Biochemist: How do you grip a long helix whose exposed hydrophobic stripe runs between charged and amide side chains? That is the problem posed by UPF0502 protein PBPRB0676 from Photobacterium profundum.

Target: MDINFSQNEARVIGCLLEKEVTTPDQYPLTLNALTTACNQKSNREPVMALDEATVLDTVELLKEKRLINDVSSFGSRVSKFQHRFCNTEFGSLKFTSQEFAAVCVMLLRGPQSAGEIRTRTNRLCTFSDVKEVEAMLDGLAEHAKGPYVVKLPRESGKRDCRYMHLFSGEVDVEALAAAVKSTSTAGLASANNERFAELEEDMKAMKLEIAELKELLESLTS

Starting minibinder, with two helices: SERERRENEATVREVDGLFDILDTLAEQFDNSGSLREKEILKLQVEKIALRVALILAELARVLREQARRAAQ

The predicted pose of the binder on its target:
């Protein structure tokens, strides 16, 4: 797969895909509108707080990848942005409306079950039932030019598997499956809590580091 | 310079925003009853934490270089 989105890139592209369909009269988007869309509290997982400068940097990276272009209109000096991710005249990614909707939701929210996709794509397309969603996702996972999604291992106690897009790189499905098989439910819960506590300690150390850098930045501006 | 100051301040705001995301994911981890979901959340936190670490390293390099120039 040639496409490998950062988290911000996935968010920006997902927003452009969503707004192209849900609010076409307001598409393409200005930088301000795109930043607002990226930071929405609804239909986004996680909720983000990107400033316009960060969104612009992300857009410029995506323009270098030819996944976004600028659109100028009738004497306006304000740039607007549209995606070139899929369903373009000369691009290789061609999605049905159902495939488009599922990829859009996964870019904006991460892993999704087929039931979640059906519910969360209602504004983008129509699915008759969850089985139709599953068939479409399995087609994307087994696509001749792909795969474009991966089916994640079923979680203990869950009825349905989740799917994840592959445009941000591969998911280590085997490592996840191996971890579940090698650990009891109680042992798995304890191991997850211990590993997450280590990450929280790393986060605390980085918060101290940014505090020191803020003090240095202040001293340079005095 | 004024451009350098604005760029550094924008970087600091980006890091603060990423910490807000990390705090949100930590809350989701604590509230999740799914072992698989917790593992996926942990992987998401690891990825964002790595990005924060890379941004901090570059910011530290830039600020220390600017401080060195100011002392000359």
């Amino acid at each position: 797969m040639d496409i490998n989105f950062s988290q911000n890139e996935a968010r920006v592209i997902g927003c452009l895909l969503e707004k192209e369909v849900t609010t076409p009269d307001q598409y393409p988007l200005t930088l301000n509108a795109l930043t607002t869309a990226c930071n929405q509290k609804s239909n986004r997982e996680p909720v983000m707080a990107l400033d316009e400068a960060t969104v612009l940097d992300t857009v410029e990276l995506l323009k270098e990848k030819r996944l976004i272009n600028d659109v100028s209109s009738f004497g306006s000096r304000v740039s607007k942005f549209q995606h070139r991710f899929c369903n373009t005249e000369f691009g290789s990614l061609k999605f049905t409306s159902q495939e488009f909707a599922a990829v859009c939701v996964m870019l904006l929210r991460g892993p999704q079950s087929a039931g979640e996709i059906r519910t969360r794509t209602n504004r983008l397309c129509t699915f008759s039932d969850v089985k139709e969603v599953e068939a479409m996702l399995d087609g994307l996972a087994e696509h001749a030019k792909g795969p474009y999604v991966v089916k994640l291992p079923r979680e203990s106690g869950k009825r349905d598997c989740r799917y994840m897009h592959l445009f941000s790189g591969e998911v280590d499905v085997e490592a996840l499956a191996a971890a579940v098989k090698s650990t009891s439910t109680a042992g798995l819960a304890s191991a997850n809590n211990e590993r997450f506590a280590e990450l929280e300690e790393d986060m605390k150390a980085m918060k101290l580091e940014i505090a020191e850098l803020k003090e240095l930045l202040e001293s340079l501006t005095s | 310079s004024e451009r350098e100051r604005r760029e550094n301040e924008a970087t600091v705001r980006e890091v603060d925003g990423l910490f807000d995301i990390l705090d949100t994911l930590a809350e989701q981890f604590d509230n999740s009853g799914s072992l698989r979901e917790k593992e996926i959340l942990k992987l998401q936190v690891e990825k964002i934490a790595l990005r924060v670490a890379l941004i901090l390293a570059e910011l530290a390099r830039v600020l220390r270089e600017q401080a060195r120039r100011a002392a000359q």

Structural biologist: Every structure, gain, loss and tie here is computed rather than measured.

Biochemist: The binder's Phe19 rests on the target's Met206, Lys207 and Ile210, while Lys38 grazes Asn192 and Asn193. True or false: F19V with K38Q strengthens binding.

Structural biologist: False; predicted binding weakens, and no reliable arrangement emerges. Valine may be too short to replace the ring, but either substitution could be responsible.

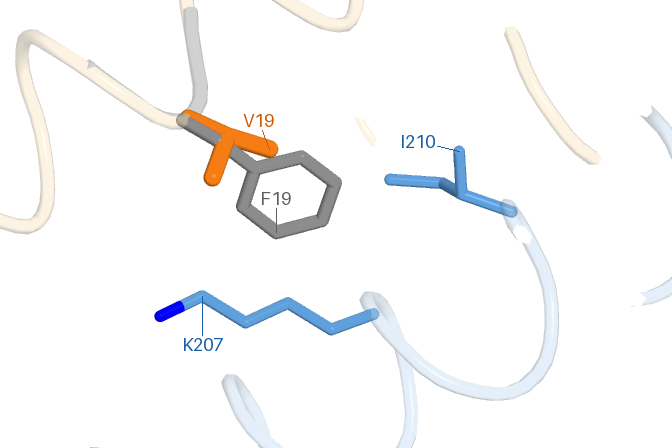
F19V beside target Lys207 and Ile210, with the old binder overlaid on the new pose: old side chain gray, new orange, target residues blue. The close-ups each come from a single predicted structure, whose polar contacts are dashed; the text follows the consensus of the predictions, so the two can differ.

Biochemist: The binder's Arg5 touches target Thr221. Is R5Y with F19L tolerated without loss of affinity?

Structural biologist: Yes, predicted affinity is about unchanged. Tyr5 meets the target's Leu217 and Thr221 and hydrogen-bonds to Glu218, while Leu19 retains only Lys207. Gain and loss may cancel, and neither substitution is kept.

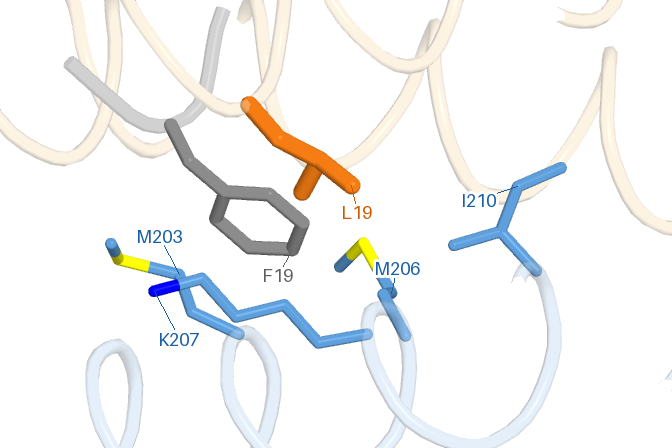
F19L beside target Met203, Met206, Lys207 and Ile210.

Biochemist: The binder's Phe29 lies against target Asn192 and Phe196, and Leu63 against Leu213, Leu216 and Leu217. Does F29Q with L63I weaken or strengthen the grip?

Structural biologist: It weakens the modelled grip, leaving no trustworthy pose. Losing a ring or branching closer to the backbone could spoil the packing, though no contacts confirm this.

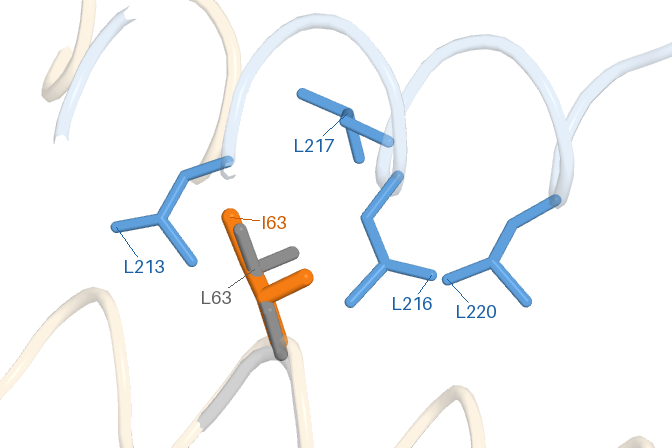
L63I, overlaid, beside target Leu213, Leu216, Leu217 and Leu220.

Biochemist: The binder's Ala49 hardly reaches target Met206. If the working design acquires A49V and F29Y, which way does binding move?

Structural biologist: Sharply upward in the predictions, and both are kept. Tyr29 stays on target Phe196 and hydrogen-bonds to Asn193 and the backbone of Asn192 and Asn193. Val49 reaches Leu199 and Met206. Tyrosine seems suited to the stripe's polar edge and valine to filling a gap, but their shares are unknown.

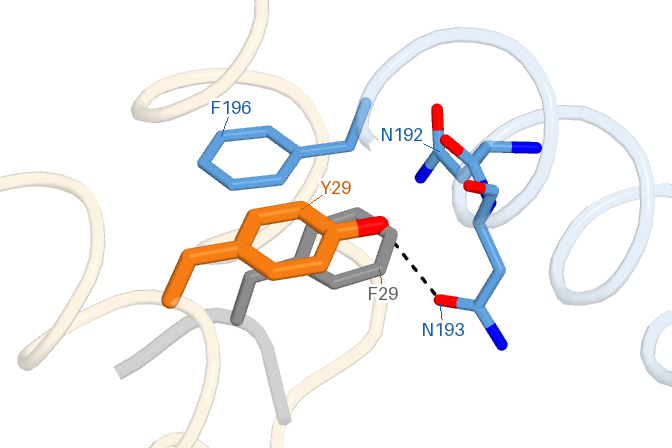
F29Y beside target Asn192, Asn193 and Phe196.

Biochemist: The binder's Glu39 brushes target Leu176, Leu188 and Asn192; Leu54 has no lasting target contact. True or false: E39I with L54A strengthens binding.

Structural biologist: True, predicted binding improves, and both carry forward. Ile39 settles against target Leu188, plausibly suiting those leucines better than a carboxylate does. Ala54 makes no steady contact. Target Asn192 gains hydrogen bonds with the binder's Tyr29 and Lys38 backbone, while Tyr29 loses its bond to the Asn193 backbone.

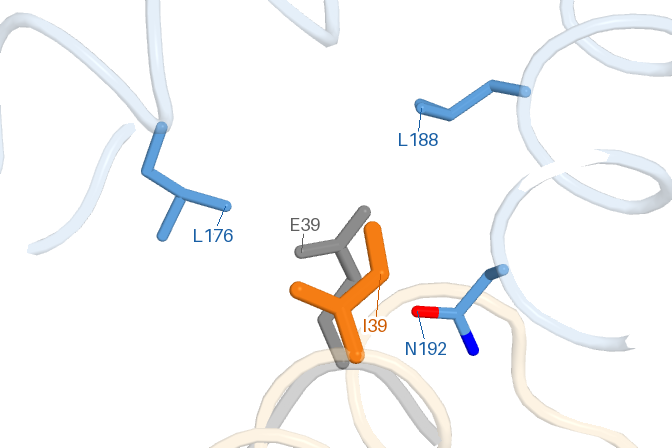
E39I beside target Leu176, Leu188 and Asn192.

Biochemist: The binder's Leu35 sits on target Leu188 and Ala189, and Ala60 on Leu213. Is L35W with A60D tolerated?

Structural biologist: No, predicted affinity falls, and the binder docks differently. Trp35 contacts target Glu155, Thr183, Arg195, Phe196 and Leu199, while Asp60 meets Leu220. The bulky indole, or a charge among leucines, may disrupt the earlier fit.

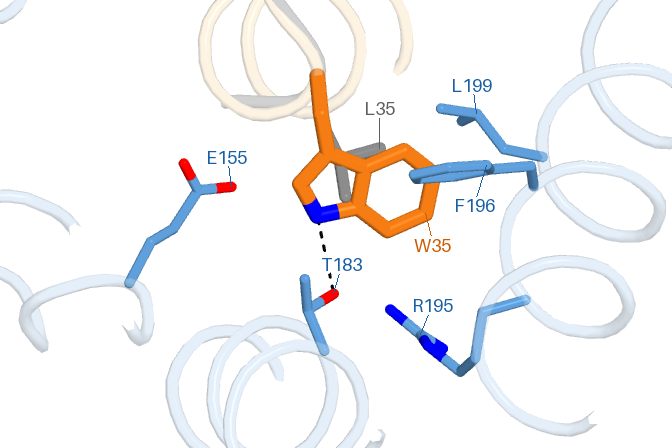
L35W, overlaid, beside target Glu155, Thr183, Arg195, Phe196 and Leu199.

Biochemist: The binder's Leu22 touches target Met203, and Arg51 has no steady target partner. Does L22Y with R51S loosen or tighten the grip?

Structural biologist: Neither; the computed grip is much the same, so the working design stands. Tyr22 still touches Met203 and Ser51 stays unengaged, suggesting room for a ring at position 22 without clear benefit.

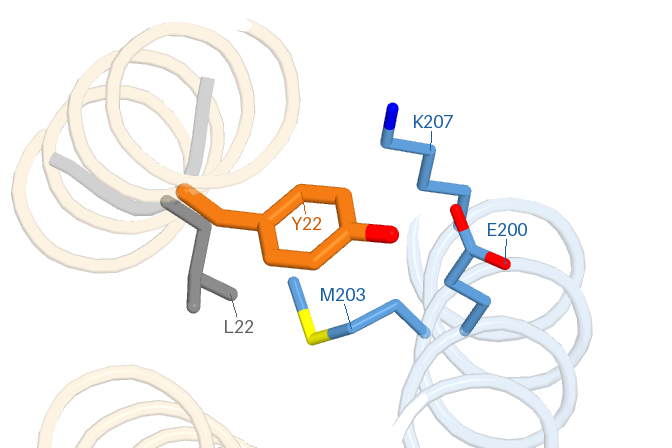
L22Y beside target Glu200, Met203 and Lys207.

Biochemist: The binder's Asp30 lies near the like-charged target Glu200, and Phe19 still covers Met206, Lys207 and Ile210. With F19W and D30Y, where would binding go?

Structural biologist: Probably nowhere; the prediction is flat, and neither is kept. Trp19 adds target Met203, and Tyr30 meets Phe196 and hydrogen-bonds to Glu200. However, the binder's Asp23 loses its salt bridge to Lys207 and Val49 leaves Leu199, perhaps offsetting those gains.

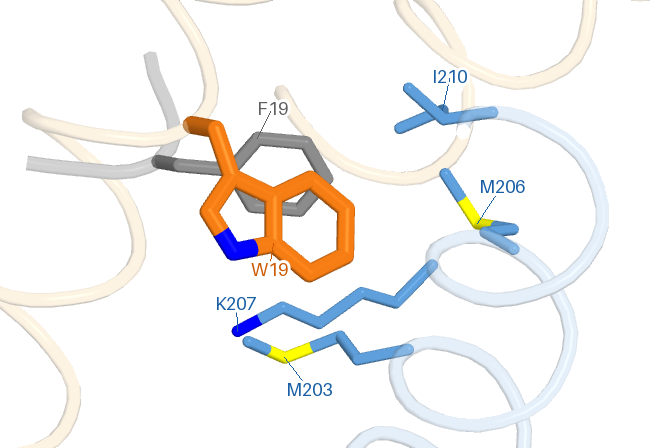
F19W beside target Met203, Met206, Lys207 and Ile210.

Biochemist: The binder's Asn8 touches target Leu217, and Val45 touches Phe196 and Leu199. True or false: N8L with V45I strengthens binding.

Structural biologist: False; expected binding is essentially unchanged, and neither is adopted. Both side chains keep the same partners, so the added hydrocarbon apparently finds little more to cover.

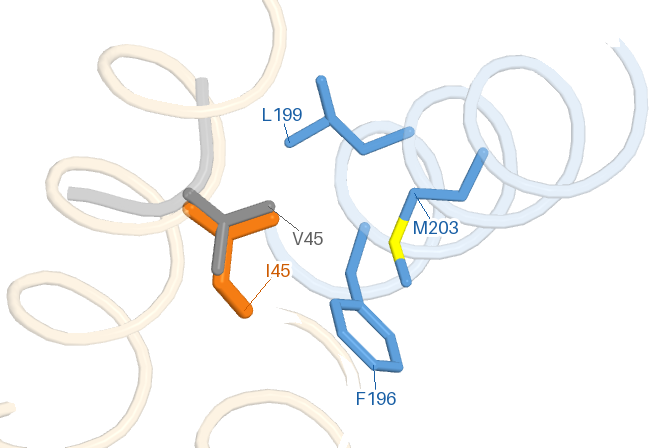
V45I beside target Phe196, Leu199 and Met203.

Biochemist: The binder's Asp16 forms a salt bridge with target Lys214, while Glu46 pairs with Arg195 and touches Leu199. Is D16Q with E46Y tolerated?

Structural biologist: No, modelled affinity drops and the pose changes. Gln16 only skims target Leu217, and Tyr46 lies against Leu152, Val180 and Met206. The two lost charge pairs may have helped align the helices.

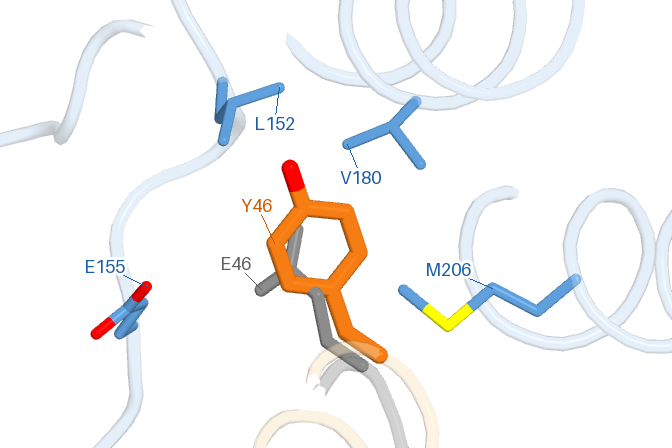
E46Y, overlaid, beside target Leu152, Glu155, Val180 and Met206.

Biochemist: The binder's Lys47 hydrogen-bonds to target Asn4 and the Ser168 backbone, and Asp30 still faces Glu200. Does D30H with K47A weaken or strengthen the grip?

Structural biologist: It strengthens the predicted grip slightly, and both join the working design. His30 hydrogen-bonds to target Glu200, plausibly replacing repulsion with attraction. Ala47 just brushes Pro147, and the binder's Leu43 gains Val150, so either substitution could contribute.

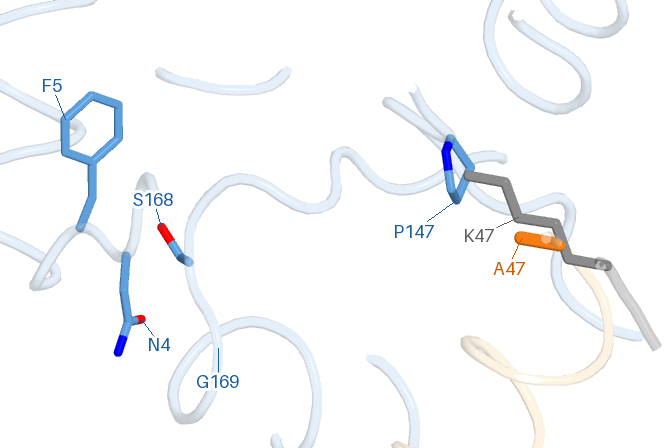
K47A beside target Asn4, Phe5, Pro147, Ser168 and Gly169.

Biochemist: The binder's Leu41 grazes target Phe196, and Asn8 remains on Leu217. Is N8I with L41E tolerated?

Structural biologist: Yes, with computed affinity about level, though neither is retained. Ile8 keeps Leu217, and Glu41 has no steady target contact, so its charge can probably stay in water.

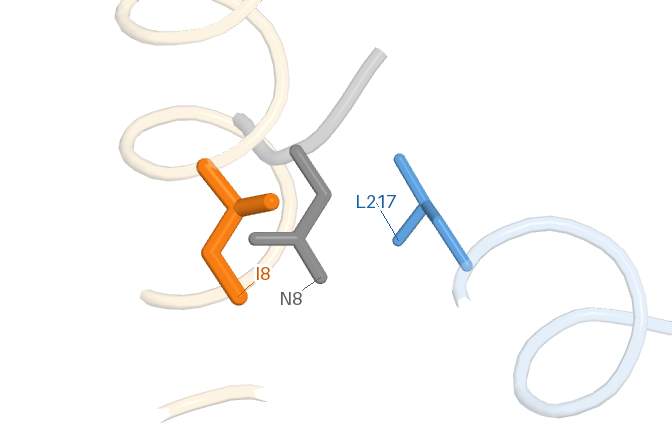
N8I beside target Leu217.

Biochemist: The binder's Lys42 lies along target Asn192, Arg195 and Phe196, and Leu59 on Leu213. Given K42R and L59F, which way would binding move?

Structural biologist: Downward, by prediction. Arg42 adds target Leu199 and a hydrogen bond to Asn192, and Phe59 adds Ile210. Yet on the binder's first helix, Arg5, Val12 and Phe19 lose Thr221, Lys214 and Ile210, respectively. Extra bulk on the second helix may pry the first away.

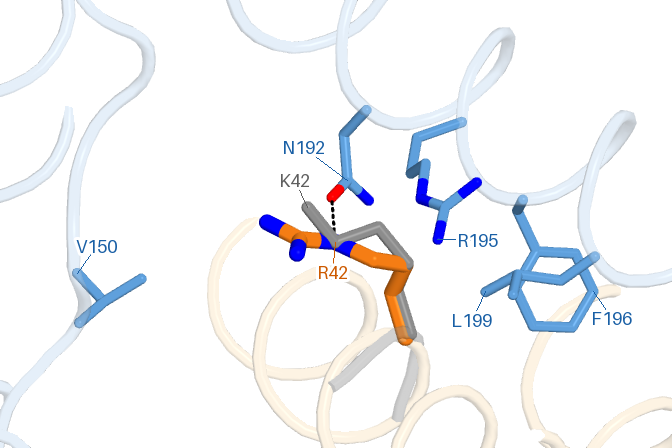
K42R, overlaid, beside target Asn192, Arg195, Phe196 and Leu199.

Biochemist: The binder's Tyr29 hydrogen-bonds to target Asn192 and Asn193 and touches Phe196; Glu46 still pairs with Arg195. True or false: Y29F with E46Q strengthens binding.

Structural biologist: False; predicted binding weakens slightly and the pose shifts. Phe29 touches target Asn193 and Phe196 without hydrogen bonds. Gln46 keeps Leu199 but trades the salt bridge for a bond to the Glu170 backbone. The missing hydroxyl, the missing charge or both may matter.

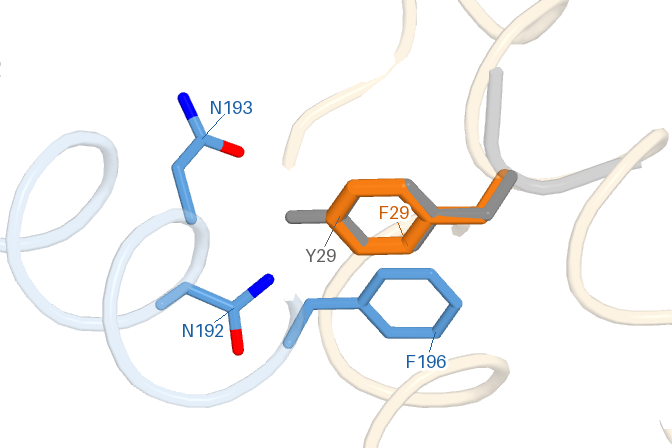
Y29F, overlaid, beside target Asn192, Asn193 and Phe196.

Biochemist: The binder's Ile39 now contacts target Leu176 and Leu188, with Asn8 on Leu217. Is N8L with I39L tolerated?

Structural biologist: Probably not; predicted affinity appears to fall. Leu8 keeps target Leu217, while Leu39 touches Leu188 and Asn192 but loses Leu176. Since N8L appears in an earlier neutral variant, the altered branching at position 39 is the likelier cause.

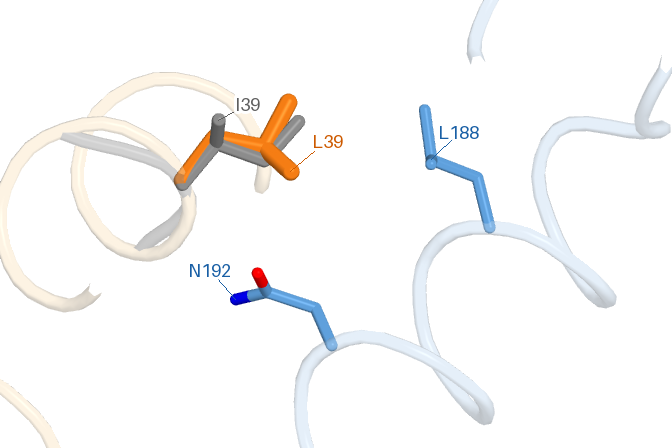
I39L, overlaid, beside target Leu188 and Asn192.

Biochemist: Which design comes out best overall?

Structural biologist: The one carrying F29Y, D30H, E39I, K47A, A49V and L54A. It is predicted to bind far better than the start, with moderate confidence in its interface.

Its sequence: SERERRENEATVREVDGLFDILDTLAEQYHNSGSLREKIILKLQVEAIVLRVAAILAELARVLREQARRAAQ

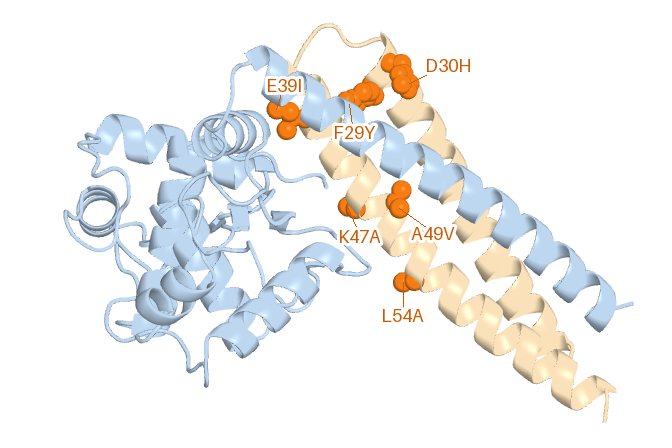
The final complex, target pale blue and binder pale orange, with side chains that differ from the start as orange spheres.

Biochemist: What does this target want from a binder?

Structural biologist: The predictions favor a closely fitted hydrophobic face along the target's stripe from Leu188 to Leu217. The binder supplies Phe19 and Leu22 from its first helix, and aliphatic Leu35, Ile39, Val45, Val49, Val52, Leu56, Leu59, Ala60 and Leu63 from its second.

At the edges, they favor matched polar groups: the binder's Tyr29 by target Asn192 and Asn193, His30 by Glu200, and acids at positions 16, 23 and 46 opposite Lys214, Lys207 and Arg195.

They disfavor variants that put valine at binder position 19 or glutamine at 29, add bulk at 35, 42 or 59, place a charge at 60, or neutralize the acids at 16 and 46. Because the substitutions come in pairs, each of those individual warnings remains an inference.